The target is a BLUF domain-containing protein from Flavobacteriaceae: MRYAICYVSTASYFIEPSEVVEILDHTEVRNNEFGVKGLLVYSDGNFFEVLEGEEQMIRELFETIKNDPIHNNIIPIFEKYVVKELFKDASDENGFISQNTQFQKIRIENFKECIKDLDSGTRNVVNSILAQFGKNSPVGKDESPGTKSEDPGHSFLY

The starting design is a 63-residue minibinder: MISREELIERLEEREGNPSYREKFKKFQKKNEKILLEIKMEVAKAQGNEEEYEEVKKKLRKLK

This is the structural model for those sequences.
């Protein structure tokens, strides 16, 4: 049975933009090595993260996060079993992403569609947080000027 | 690229620097309202009226 945890936290320190990139990279590598799907977004000293995978792995990872000195004021948004994958379009190589890229933006939009099956209160909280984070300029690599965007389908829709 | 542990040590040592402490205080002040708003919305979604009212009171005292 798949399990998912969504939370917000604050950074315990002031972190320079280049340092944020390093933290995001470390997290991305770790979570992919554990087979965790999801995303991590950083904006103006706040982290928003969604972790999806095998229940015991996700619960243990969240305990690690709670004890991580980089995170403060952790606010769980939801912790629940999920029937449909929240990150169905994530590949094994790209299961967890944290860099501010066009791929992350697409994954966020797909995630917002997938959470429509959650209760309206939880869905509204998540959408409100993501809207606030989107107003700020996230730290990351490339803001995809460029070339074609990839548009993964919404496989859970008709 | 440094290890996560080395990065944390750097951040901790930097708290002794007044310029970085001031930057962090500005971060904390900006985020205090946002965090309370999130806590209030979560409490509302969970039907936790006690937490909702406690957080709402804290929000009113911010300035």
């Amino acid at each position: 049975m798949r399990y998912a945890i969504c939370y917000v936290s604050t950074a315990s320190y002031f972190i320079e933009p280049s340092e944020v990139v390093e933290i995001l990279d470390h997290t991305e590598v770790r979570n992919n090595e554990f087979g965790v799907k999801g995303l991590l977004v950083y904006s103006d000293g706040n982290f928003f993260e969604v972790l999806e995978g095998e229940e015991q792995m996700i619960r243990e990872l969240f305990e690690t996060i709670k004890n991580d000195p980089i995170h403060n004021n952790i606010i769980p948004i939801f912790e629940k079993y999920v029937v449909k994958e929240l990150f169905k379009d994530a590949s094994d190589e790209n299961g967890f992403i944290s860099q501010n890229t066009q791929f992350q933006k697409i994954r966020i939009e797909n995630f917002k569609e997938c959470i429509k099956d959650l209760d309206s209160g939880t869905r509204n909280v998540v959408n409100s947080i993501l809207a606030q984070f989107g107003k700020n300029s996230p730290v990351g690599k490339d803001e995809s000027p460029g070339t074609k965007s990839e548009d993964p389908g919404h496989s859970f829709l008709y | 690229m440094i290890s996560r542990e080395e990065l944390i040590e750097r951040l901790e040592e930097r708290e002794g620097n007044p310029s970085y402490r001031e930057k962090f205080k500005k971060f904390q002040k900006k985020n205090e309202k946002i965090l309370l708003e999130i806590k209030m919305e979560v409490a509302k979604a969970q039907g936790n009226e006690e937490e909702y009212e406690e957080v709402k009171k804290k929000l009113r005292k911010l300035k």

The binder's first helix lies along target Glu19, Ile23 and His26 and the loops carrying Tyr13 and Asp68 to Ile70. Its second helix runs from target Phe14, past Asp44 and Asn46, to a largely nonpolar patch around Val8, Ile75 and Ile129. All structures and binding outcomes here are computed, not measured. Each variant is compared with the parent sequence, meaning the best design so far.

## Variant 1: I34F

Q: If the I34F variant were built, would it be expected to outbind the parent sequence?

A: Most likely, yes. Ile34, on the binder's second helix, only grazes target Asn46 and Gln132, whereas phenylalanine reaches Ile129, Gln132 and Phe133. Covering this surface may help in this background, though that need not make a ring essential. I34F is carried forward.

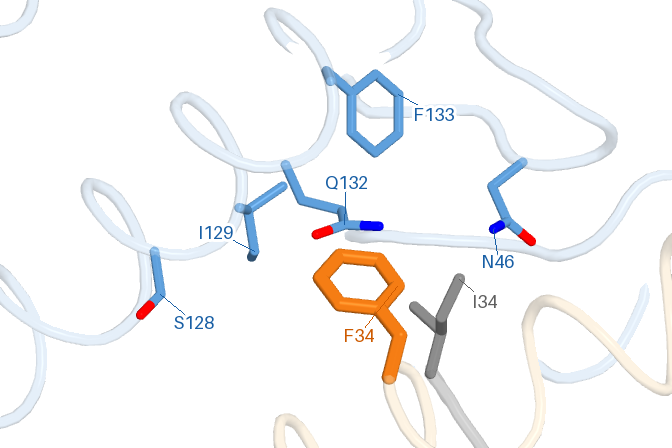
I34F beside target Ile129, Gln132 and Phe133, with the old side chain gray, the new one orange and target residues blue. These views use one predicted model apiece and draw its polar contacts as dashes; the description keeps to bonds found in a majority of the models.

## Variant 2: R4F

Q: Is R4F a predicted upgrade?

A: No, a downgrade. Arg4, on the binder's first helix, rests against target His26 and forms a salt bridge with Asp68. Phenylalanine touches both, plus Ile23 and Ile70, but cannot pair charges, and binder Tyr20 also loses its packing with target Glu16. The added nonpolar contact apparently fails to cover these losses.

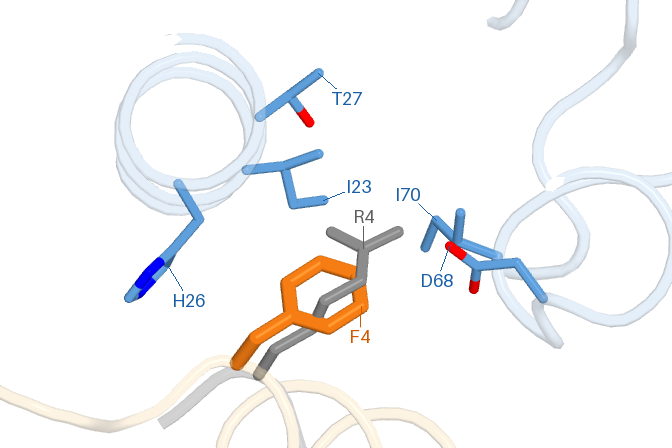
R4F with target Ile23, His26, Asp68 and Ile70.

## Variant 3: L11N and K30R

Q: Do L11N and K30R together leave predicted binding unchanged?

A: No, it drops sharply. Binder Arg30 keeps the lysine's salt bridge to target Asp44, and Asn11 still meets Tyr13. However, binder Glu12 loses Tyr13, and Ile2 loses its hydrogen bond to His26. Polar asparagine may suit the tyrosine ring less than leucine does, but neither mutation is tested alone.

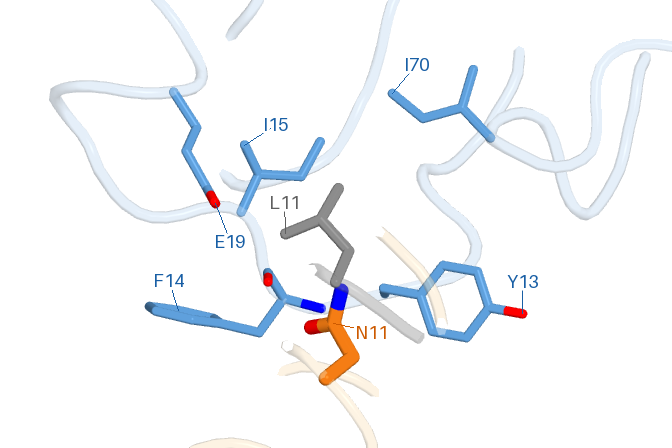
L11N with target Tyr13, Phe14 and Ile70.

## Variant 4: K23L

Q: How would you summarise the modelled effect of K23L on binding?

A: Essentially unaltered binding. Binder Lys23, on the second helix, leans against target Phe14, and leucine does likewise. Either carbon chain seems adequate beside the ring, with no evident need for a charge. The parent sequence stays.

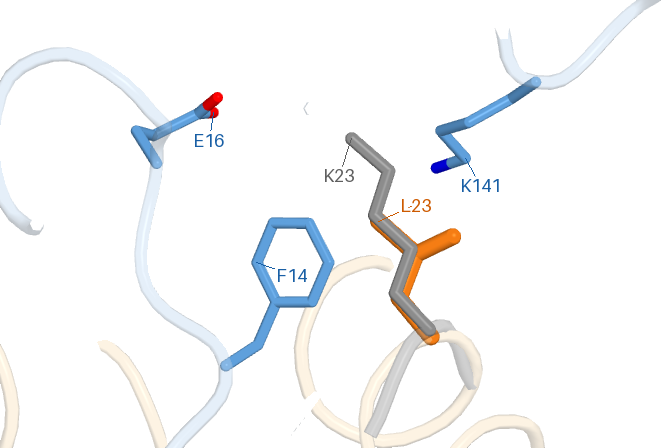
K23L with target Phe14 and Glu16.

## Variant 5: K23P

Q: Can K23P be regarded as beneficial for predicted engagement of the target?

A: No, it is detrimental. Proline loses the contact with target Phe14 that lysine and leucine both make, and binder Tyr20 no longer nestles against Glu16. Lacking a backbone NH, proline may also disturb the helix.

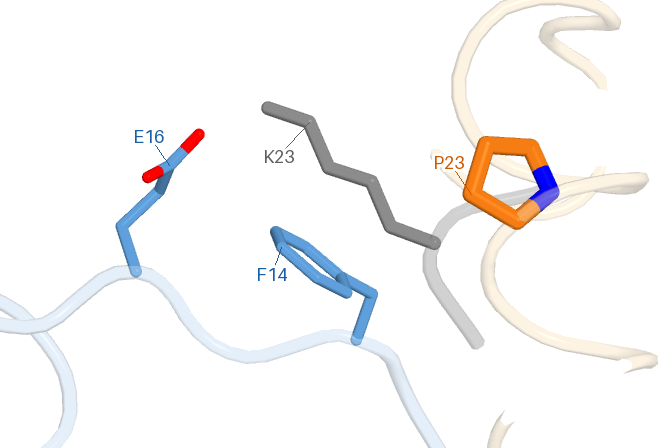
K23P with target Phe14 and Glu16.

## Variant 6: L35Y

Q: What consequence is L35Y expected to have for binding?

A: Practically none. Binder Leu35 only brushes target Val8, Thr10, Asn46 and Ile75, while tyrosine settles against Asn73 and Ile75. The second helix accommodates the ring here, but closer contact brings no evident reward, so leucine stays.

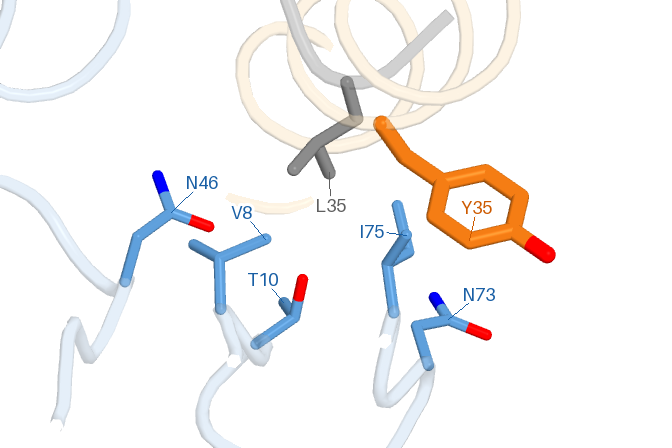
L35Y with target Val8, Asn73 and Ile75.

## Variant 7: F27Q and N31S

Q: Would a variant with F27Q and N31S be predicted to beat the parent sequence?

A: Most likely, yes. Binder Phe27 lies against target Phe14 and Asp44; glutamine keeps Phe14, meets Gly45 and hydrogen-bonds to the Tyr13 backbone. Binder Ser31 gives up the asparagine's bond to the Asp44 backbone, keeps one to Asn46 and touches Thr10. Binder Phe34 and Leu35 also gain contacts.

Smaller polar side chains may seat the second helix better against these loops, although the credit cannot be divided. Both mutations are carried forward.

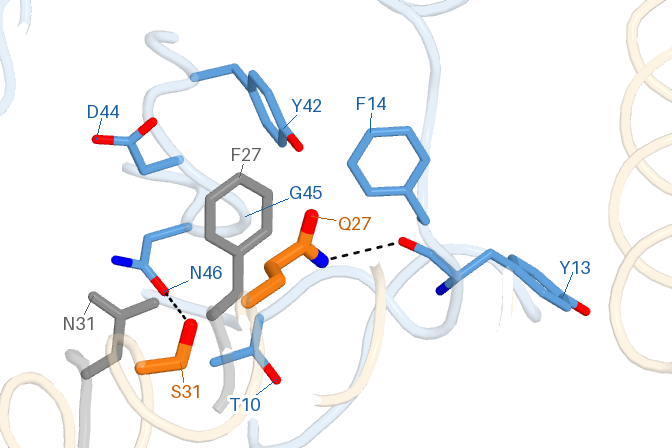
F27Q and N31S with target Thr10, Tyr13, Phe14, Asp44, Gly45 and Asn46.

## Variant 8: L7A

Q: Is L7A an upgrade in the predictions?

A: No, a downgrade. Binder Leu7 covers target Ile23 and Glu19, while alanine touches Pro69 instead. Binder Arg4 leaves His26 and Asp68, and Ile8 leaves Ile70. Leucine's bulk probably holds the first helix in register.

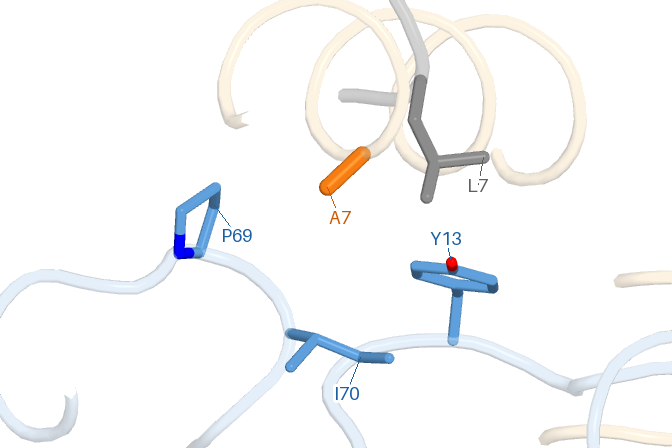
L7A with target Tyr13, Pro69 and Ile70, the old binder overlaid on the new pose.

## Variant 9: I2P

Q: Does I2P leave computed binding unchanged?

A: Yes, about unchanged. Binder residue 2 precedes the first helix and hydrogen-bonds to target His26 through its backbone. Proline preserves that bond, which suggests the side chain matters little. Isoleucine stays.

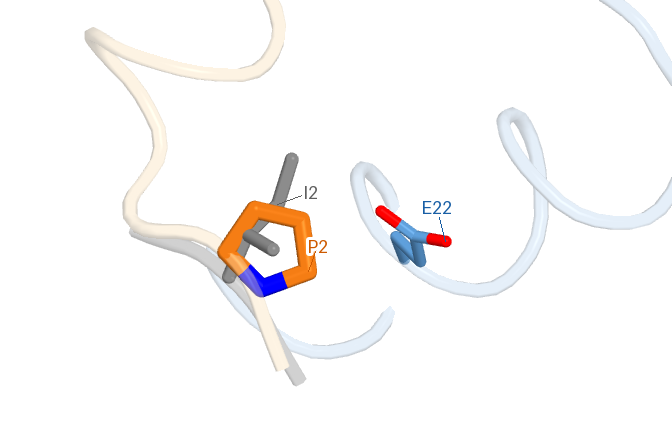
I2P near target Glu22.

## Variant 10: R10Y

Q: In brief, what does R10Y do to modelled binding?

A: It reduces binding. Binder Arg10 forms a salt bridge with target Glu19, whereas tyrosine lies against Tyr13 and hydrogen-bonds to the Phe14 backbone. The pose shifts, taking binder Ile2 off His26 and Arg4 off His26 and Asp68. That displacement may cost more than the missing charge itself.

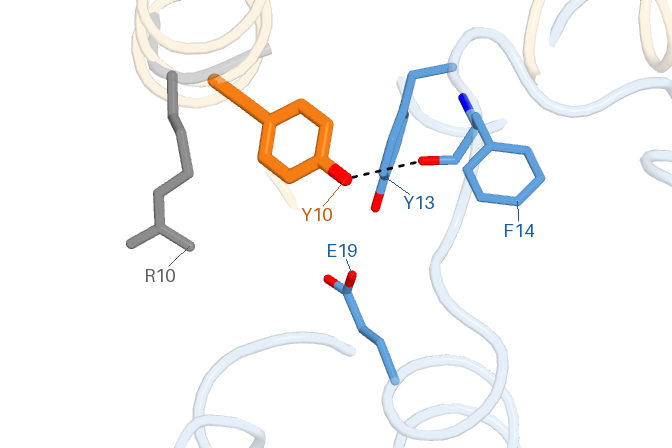
R10Y with target Tyr13, Phe14 and Glu19, the old binder overlaid on the new pose.

## Variant 11: R10Q

Q: Can R10Q be considered beneficial for predicted binding?

A: No, it is inconsequential. Glutamine makes no lasting target contact, so binder position 10's salt bridge to Glu19 appears dispensable. This supports displacement as the trouble with tyrosine. The parent sequence keeps arginine.

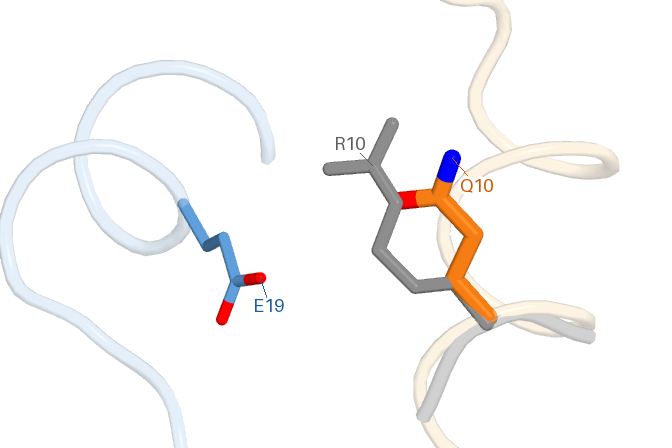
R10Q near target Glu19.

## Variant 12: R14V

Q: What follows from R14V for expected binding?

A: It becomes weaker. Binder Arg14 both pairs with target Glu19 and hydrogen-bonds to the Phe14 backbone, while short, nonpolar valine merely grazes Phe14. Binder Ile2 and Arg4 also lose their holds around His26 and Asp68. This arginine's double attachment seems to steady the first helix.

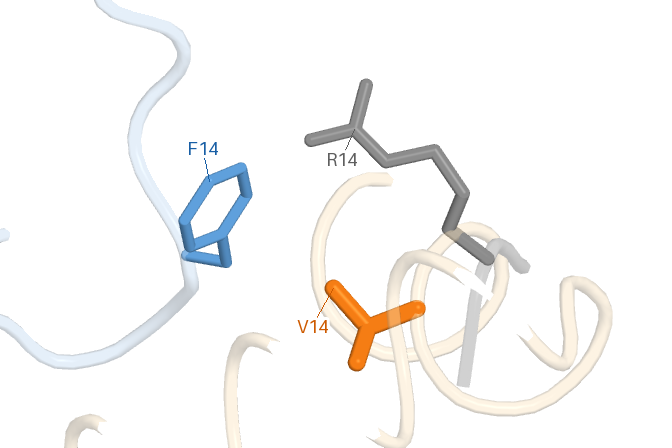
R14V near target Phe14, the old binder overlaid on the new pose.

## Variant 13: F34S

Q: If built, would the F34S variant be expected to outbind the parent sequence?

A: Probably not; they would be even. Binder Phe34 now contacts target Val8, Asn46 and Phe133, while serine only skims Asn46 and Gln132. Binder Leu35 and Ile38 lose contacts too, but Arg4 gains hydrogen bonds to target Ile23, His26 and Thr27.

Those gains might compensate, but the contacts do not fully explain the tie. The ring is apparently dispensable in this background, though the parent sequence retains it.

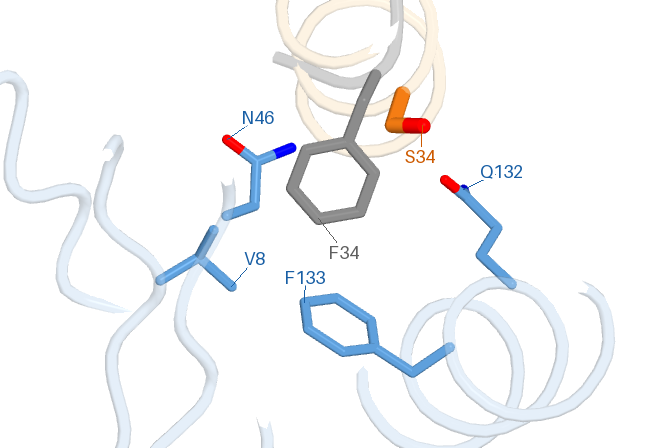
F34S with target Val8, Asn46, Gln132 and Phe133.

## Variant 14: Y20K and E41I

Q: Is Y20K combined with E41I a predicted upgrade?

A: No, a downgrade. Binder Tyr20 lies against target Phe14 and Glu16 and hydrogen-bonds to the latter; lysine hardly reaches either, despite a charge complementary to glutamate. Binder Ile41 fits against target Val125, Ser128 and Ile129, more closely than Glu41 does, while the first helix loses contacts. Removing tyrosine is a plausible cause, but the pair leaves each mutation's share unknown.

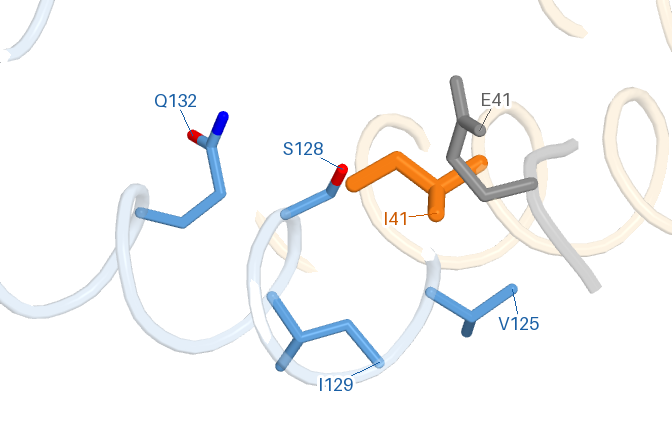
E41I with target Val125, Ser128 and Ile129.

## Variant 15: I8A and F34R

Q: Do I8A and F34R together leave modelled binding unchanged?

A: Yes, roughly unchanged. Binder Ala8 abandons the isoleucine's contacts with target Pro69 and Ile70. Binder Arg34 leaves Val8, stays against Phe133 and hydrogen-bonds to Ser43 and Asn46. A loss and a gain may cancel, or both mutations may be neutral. Neither is kept.

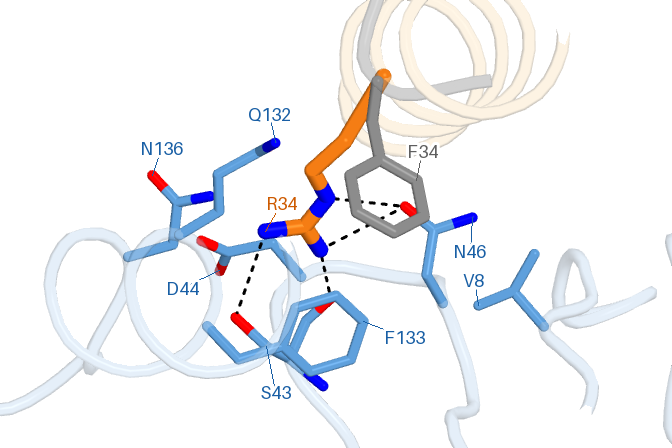
F34R with target Ser43, Asn46 and Phe133.

## Variant 16: I38W

Q: What is the predicted upshot of I38W for binding?

A: Enhanced binding. Binder Ile38 touches target Ile75 and Ile129, whereas tryptophan spans Val8, Asn46, Ile129, Gln132 and Phe133. It takes over Val8 and Asn46 from binder Phe34, and Ser31 now bonds to Asn46 through the backbone. The broad indole probably fills this largely nonpolar patch more completely. I38W is carried forward.

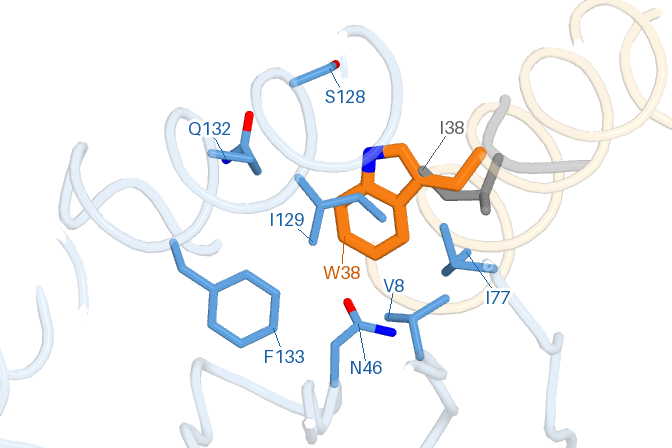
I38W with target Val8, Asn46, Ile129, Gln132 and Phe133.

The best design overall combines F27Q, N31S, I34F and I38W: MISREELIERLEEREGNPSYREKFKKQQKKSEKFLLEWKMEVAKAQGNEEEYEEVKKKLRKLK

Its interface is confidently modelled, and it is predicted to bind far better than the starting design.

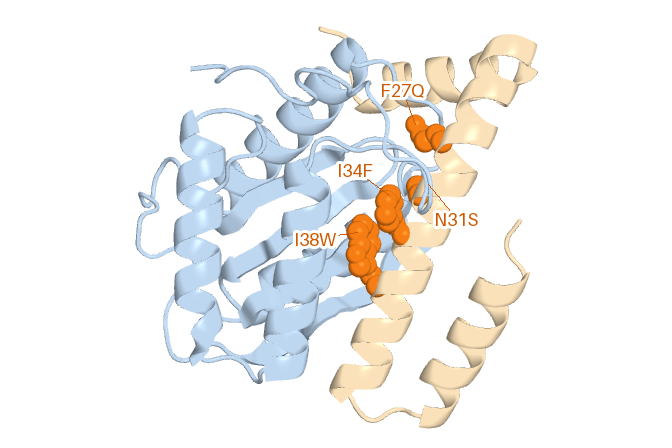
The final complex, with the target pale blue, the binder pale orange and side chains that differ from the start as orange spheres.

On the binder's second helix, the predictions favor a large aromatic at position 38, against target Val8, Ile129 and Phe133. They also favor the polar pair Gln27 and Ser31 beside target Tyr13 and Asn46. Position 34 benefits from phenylalanine early on but later tolerates serine. Position 23 accepts lysine or leucine against target Phe14, and Tyr20 is prudent to keep.

On the first helix, they favor Arg4 facing target Asp68, a bulky nonpolar Leu7 against Ile23, and Arg14 linking Glu19 to the Phe14 backbone. Binder Leu11 is also worth retaining, though it is changed only in a pair.

They disfavor proline at binder position 23, phenylalanine at 4 and tyrosine at 10. Extra contacts appear to be a poor trade when the first helix loses its hold on target His26 and Asp68.